The binder covers a surface where the target's strands meet a helix, forming a hydrophobic patch with glutamates along one edge. The target is a relaxase/mobilization nuclease-like protein from Dyadobacter, possibly a single domain of it. All structures and binding effects described here are model predictions, not experimental results.

Target sequence: MIGKATLGSYAKGLIEYCYYDKHVSAKMRQRLDEQDVRGELVYIQNLGIKMHADGKLDLNYLINQFNSNHMQNTNLKKFMWHQSFSFAPGEKPGNETIAEISNEFAKEFGFEQNQMLVFKHEDSANLHFHIVANRIDFNGKNTSKHFHNWVFRRS

Starting binder: DEIIIRLIKLVESIIEYLMDQIQFLKDMIKNGDPDSDEYYKYFGKNFSDPDEKKDEIKDLRWQIRQLQKLLKRLKKRLAKAQ

Predicted structure:
Amino acid sequence: MIGKATLGSYAKGLIEYCYYDKHVSAKMRQRLDEQDVRGELVYIQNLGIKMHADGKLDLNYLINQFNSNHMQNTNLKKFMWHQSFSFAPGEKPGNETIAEISNEFAKEFGFEQNQMLVFKHEDSANLHFHIVANRIDFNGKNTSKHFHNWVFRRS
Amino acid sequence: DEIIIRLIKLVESIIEYLMDQIQFLKDMIKNGDPDSDEYYKYFGKNFSDPDEKKDEIKDLRWQIRQLQKLLKRLKKRLAKAQ
């Protein structure tokens, strides 16, 4: 889902998708390269990070932190925010640039003080990245701009 | 200035991509689902009925409007930084 902002109710599914690039149906697999891990975590905001003993990223530790903030405002069902971007062919900005772009974009949507993850994908001709943010801050407040009027948006 | 310029370019490309998705959905409403693989590529899911496709078009149009407002703000910031 490149280019579209989406709201979701399932932190585990989204974060695993950004890190592993979930497999699709057998017909759709012909369009995707299968790999164990496809996303590089290039920016972390307001989250603790843990590694497993084998040096792999502990995704459950990140997922649980998103869910913990969600528990402060369970009336907001779609608390996960996701945006992806794709660079032009041959354009490969460094990780710090990707993080700064992600932070500037998140400010416009009201997530600058919230939990946020940025994953970079280089497994195609175009470098792309995924911004994942919690719409709920550490005080249980929905800080999102433009998507807080969900009655007219159902997505 | 480099970050803002890059963000402007990225947002412009998203708007074009969302417009392509709208046109794809319009074609599918008119002509039916020709290939579920291509459909799943764009949306990560299948839409089983025309009202879902129409609702998705409304959401995409709304997102385009928000991104166009963002572009206007970003371009003003760039001009001010000059």

The binder presents its first and third helices. From helix 1, I3, L7, L10 and I14 cover a patch that includes target F85, F87, I101 and F105. From helix 3, L67 and L70 meet target F105, while R73 and R77 pair with the glutamates. Each mutant is built on, and compared with, the best design so far, called the reference.

The first mutant combines I14T and W62F and scores far above the starting design. On helix 1, the smaller threonine stays against target G3 but lets go of F85. On helix 3, the aromatic ring at 62 moves from target F147 and R153 to N149 and W150. Less bulk may let the helices settle more comfortably, though neither edit can be credited alone. Both are carried forward.

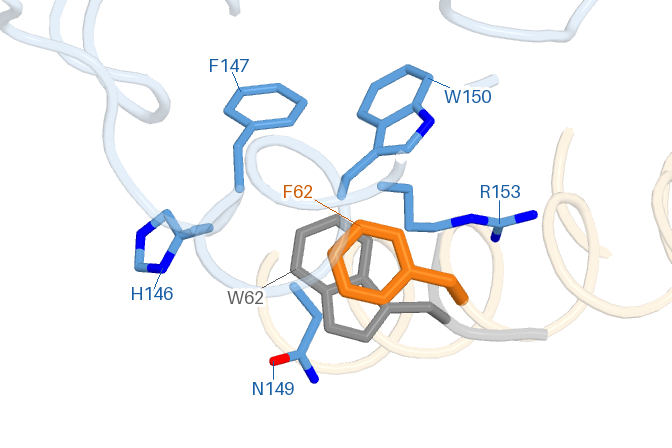
W62F near target F147, N149, W150 and R153, with the old side chain gray, the new one orange and target residues blue. The close-ups each come from a single predicted structure, whose polar contacts are dashed; the text counts only contacts that most of the models share.

S13A with Q63L scores above the reference and replaces it. Binder S13 had no stable partner, whereas alanine touches target M1 and I2. Leucine at 63 gives up a hydrogen bond to the backbone of target A5 and lies against target A5, T6, L7 and W81. The binder shifts, losing its salt bridges to target K4, so the added nonpolar contact appears to outweigh the polar losses.

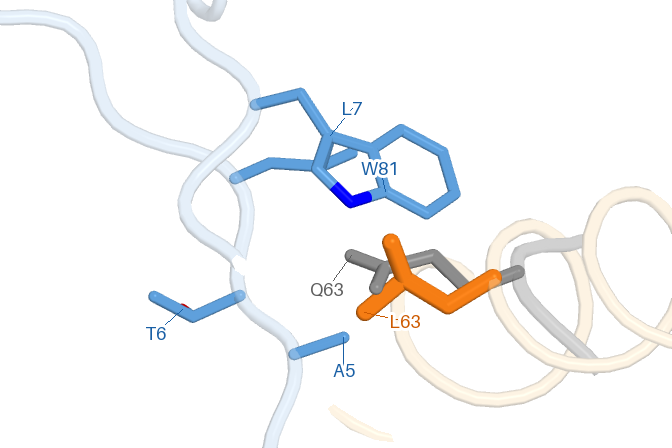
Q63L among target A5, T6, L7 and W81, with the old binder laid onto the new pose.

A mutant carrying L10K, T14K and L74R scores far below the reference and is dropped. Binder L10 sat among target M1, F85, F87 and I101, T14 hydrogen-bonded to target Q83, and L74 touched target E108. The mutant cannot be placed reliably, so its contacts are unknown. A likely cause is the cost of burying lysine charges at 10 and 14.

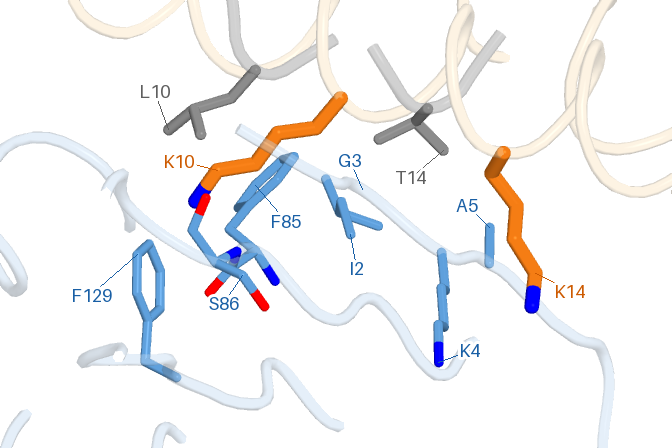
T14K and L10K laid onto the earlier design's pose, near target G3, K4, F85 and F129.

Together, L18Y and R77L score far below the reference. Tyrosine at 18 meets target A5 as leucine did, but leucine at 77 cannot keep the salt bridges to target E104 and E108. The pose shifts, and binder T14 loses its hydrogen bond to target Q83. The missing charge, the larger ring or both could be responsible.

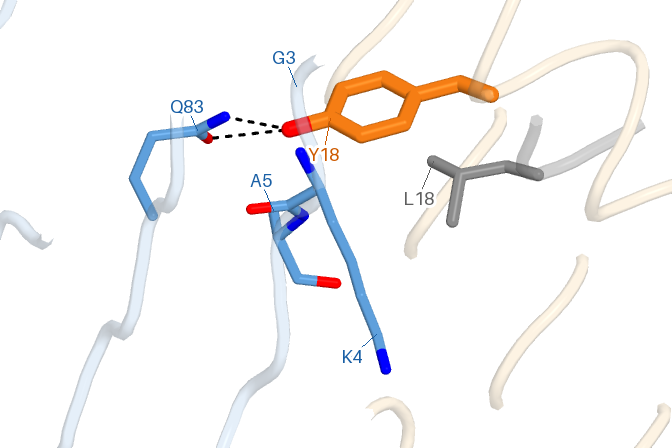
L18Y beside target G3, K4, A5 and Q83.

With K58Q, R65Y and R77K, the mutant scores above the reference, and all three edits are kept. Position 58 has no lasting contact in either form. Tyrosine at 65 rests against target H146 and hydrogen-bonds to it, where arginine had no steady partner. Lysine at 77 preserves the salt bridges to target E104 and E108 without arginine's close approach to the like-charged target K107. Binder Q66 also gains a hydrogen bond to the backbone of target S144. New contacts and reduced repulsion may both contribute.

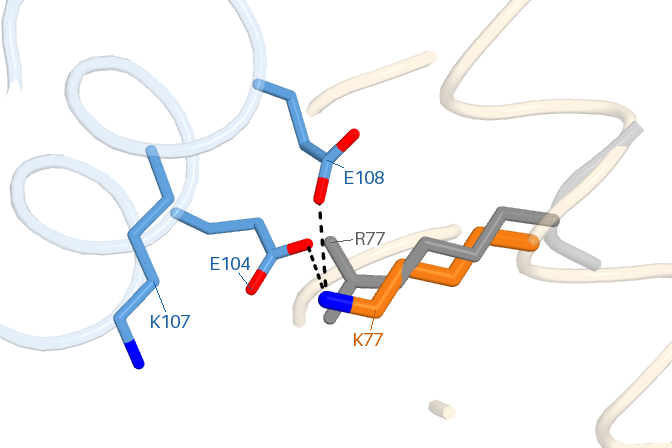
R77K with target E104, K107 and E108.

T14R plus F62W scores far below the new reference. Binder T14 fitted against target G3, K4 and Q83, and F62 had come to lie by target L7, R135 and S144. No dependable pose emerges for the mutant. A long, charged arginine probably fits poorly so close to the target's strands, although the returning tryptophan may also crowd its site.

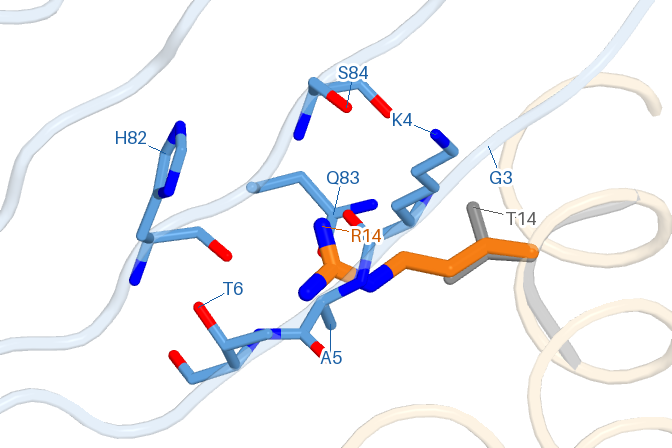
T14R laid onto the earlier design's pose, near target G3, K4, A5 and Q83.

The pair E2R and Q66M scores level with the reference, which stays in place. Binder position 2 makes no steady contact before or after. Methionine at 66 keeps glutamine's contacts with target W81 and F109 and touches S144 without the backbone hydrogen bond, apparently an even trade.

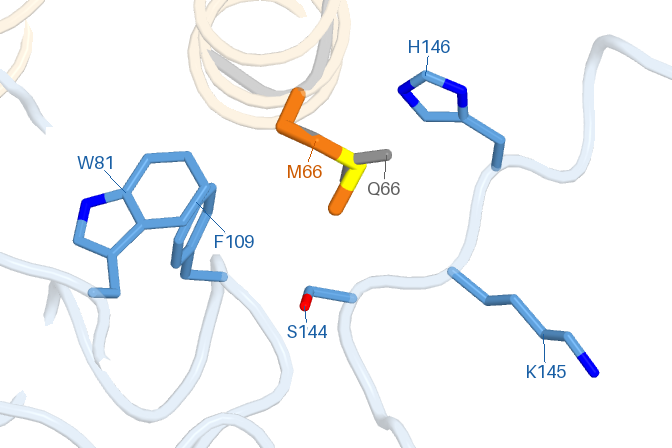
Q66M near target W81, F109 and S144.

Combining R6I, Q66M and K72A also makes no appreciable difference. Isoleucine at 6 gives up the salt bridge to target E91, retains target I101 and adds F87, so hydrophobic contact may compensate for the lost charge pair. Binder M66 behaves as before, and position 72 stays clear of the target.

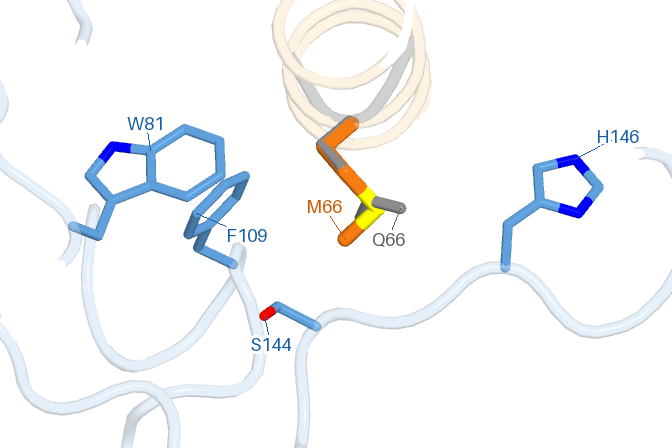
Q66M with target W81, F109, S144 and H146.

D55E with L67H scores about the same as the reference. Neither acid at 55 engages the target. Histidine at 67 stays on target W81, leaves F109 and hydrogen-bonds to Q83, while binder T14 loses its own bond to that glutamine. The target residue in effect changes partners, which may explain why nothing is gained.

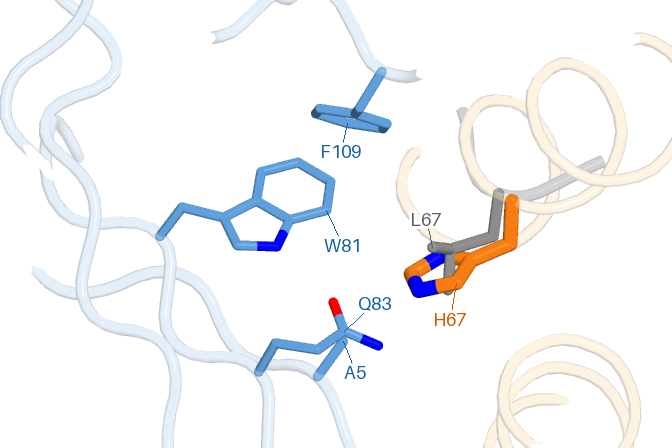
L67H among target A5, W81, Q83 and F109.

The mutant with I3K, A13V and R61Q scores below the reference. Binder I3 covered target T97, E100 and I101; lysine retains only E100 of these, while adding a salt bridge to target E104. Valine at 13 keeps alanine's partners, and position 61 remains unengaged. Binder Y65, Q66 and L67 also lose interactions. The edits cannot be separated, but a new salt bridge evidently does not guarantee a better design.

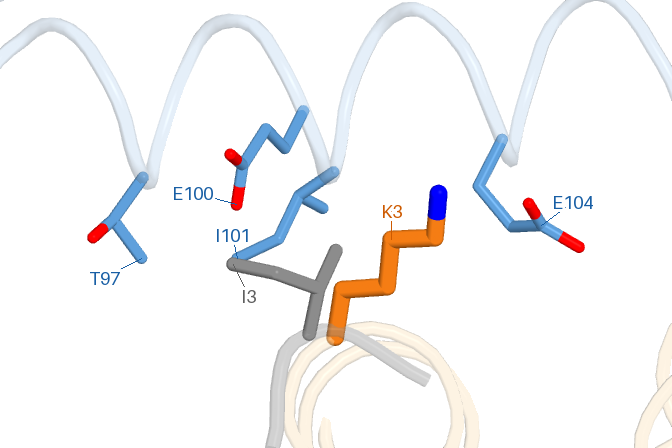
I3K beside target T97, E100, I101 and E104.

Pairing L7G with R73H puts the mutant far below the reference. Binder L7 nestled among target F85, I101, E104 and F105, and R73 hydrogen-bonded to the backbone of target E108. Neither replacement holds a contact, and the binder adopts a different pose. Glycine both removes a central hydrophobic side chain and tends to destabilize helices, making it the likelier cause.

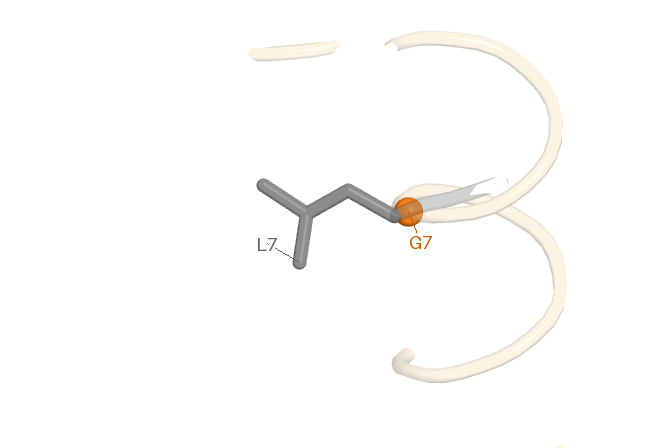
L7G with the old binder laid onto the new pose, where no target residue is near enough to draw.

E2R and L70A together score on a par with the reference. Position 2 again finds no partner. Alanine at 70 keeps target F109 but no longer reaches F105 or E108. Helix 1 loses some contacts as well, while binder V11 picks up target F109, perhaps offsetting the losses. A large side chain at 70 seems dispensable here.

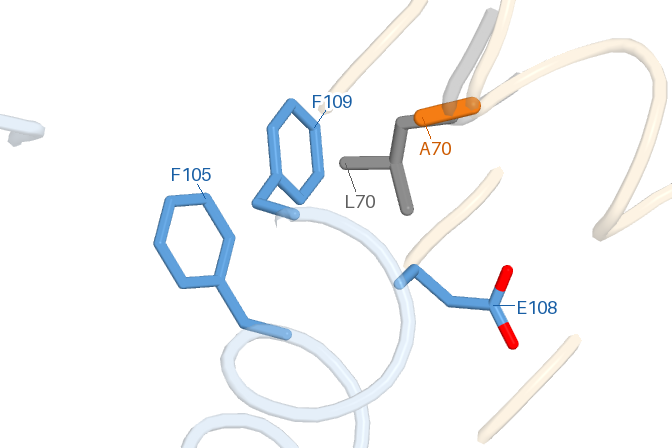
L70A facing target F105, E108 and F109.

For I4L with Y65V, the result is essentially a tie. Leucine at 4 sits against target E104, which isoleucine only grazed. Valine at 65 exchanges target H146 for W150, and binder Q66 loses its bond to target S144. The tyrosine's hydrogen bond therefore looks replaceable, at least in this combination.

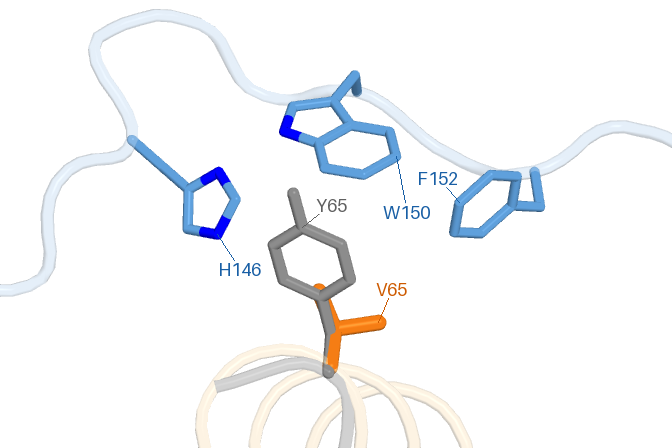
Y65V near target H146, W150 and F152.

R6I and Q66M, now without K72A, again score level with the reference. Binder I6 trades target E91 for F87, and M66 lies against target W81, F109 and S144. The match with the earlier triple mutant suggests that K72A has little effect of its own.

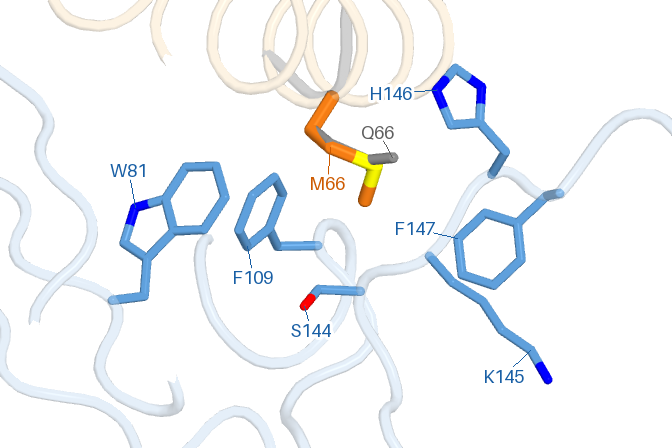
Q66M surrounded by target W81, F109, S144 and H146.

A mutant with T14F, L63I and Y65I scores far below the reference. Phenylalanine at 14 reaches target G3, K4, A5 and F85 but cannot hydrogen-bond to Q83. The pose shifts, and both isoleucines are left without steady contacts, forfeiting the sites around target W81 and H146. The large ring may wedge the binder away, or the branching of isoleucine next to the backbone may suit position 63 poorly.

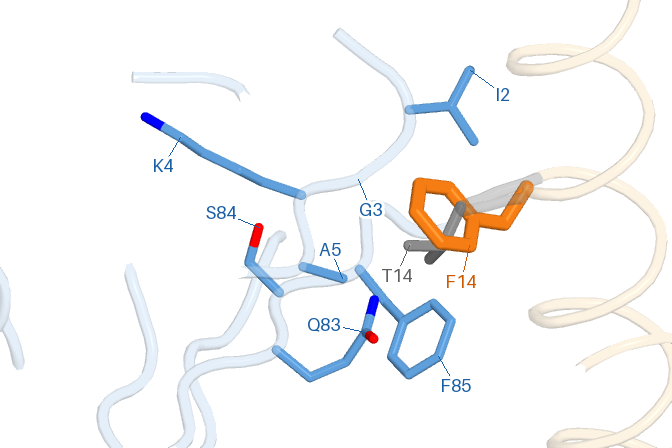
T14F against target G3, K4, A5, Q83 and F85.

L63F with L74M scores far below the reference. Binder L63 fitted among target A5, T6, L7 and W81, while L74 touched target E108. The mutant's placement is too uncertain to read contacts from. One plausible explanation is that the site at 63 has no room for a phenyl ring, though a cost from methionine cannot be excluded.

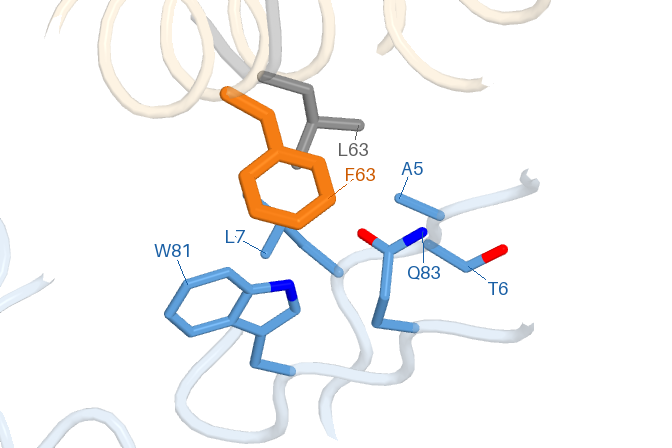
L63F with target A5, T6, L7, W81 and Q83.

When L18F is combined with L67I, the mutant scores far below the reference. Phenylalanine at 18 makes fuller contact with target A5, isoleucine at 67 retains target W81 and F109, and binder L63 slips off target T6. These small changes do not explain so large a drop.

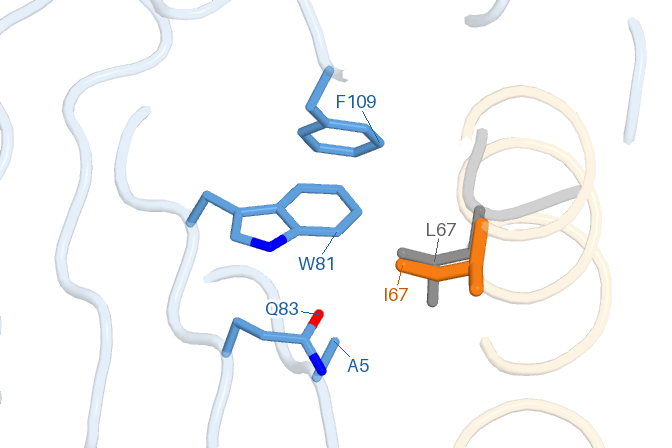
L67I near target A5, W81, Q83 and F109.

The best design overall is the reference established by the fifth mutant. It carries S13A, I14T, K58Q, W62F, Q63L, R65Y and R77K, scores far above the start, and has a confidently predicted interface.

Final binder: DEIIIRLIKLVEATIEYLMDQIQFLKDMIKNGDPDSDEYYKYFGKNFSDPDEKKDEIQDLRFLIYQLQKLLKRLKKKLAKAQ

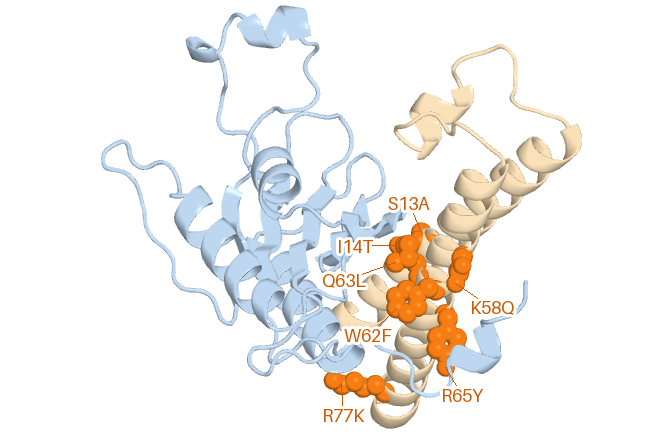
The whole final complex, with the target pale blue, the binder pale orange and side chains that differ from the start as orange spheres.

On binder helix 1, the predictions favor hydrophobic I3, L7 and L10 over the patch around target F85, F87, I101 and F105. Next to the target's first strand they favor compact residues: alanine at 13, and threonine at 14, which can hydrogen-bond to target Q83. On helix 3 they favor phenylalanine at 62, leucines at 63 and 67 against target W81, and a positive residue at 77 facing target E104 and E108. Tyrosine at 65 suits target H146, but binder positions 6, 65, 66 and 70 all accept some substitution, and 67 tolerates histidine.

Because every mutant combines edits, what to avoid is inferred. The predictions disfavor designs with lysine at binder position 3 or 10, glycine at 7, long charged or aromatic residues at 14, aromatic rings at 18, isoleucine or phenylalanine at 63, isoleucine at 67, or no charge at 77. They favor a closely fitted nonpolar center without excess bulk, with positive charge placed along the target's acidic edge.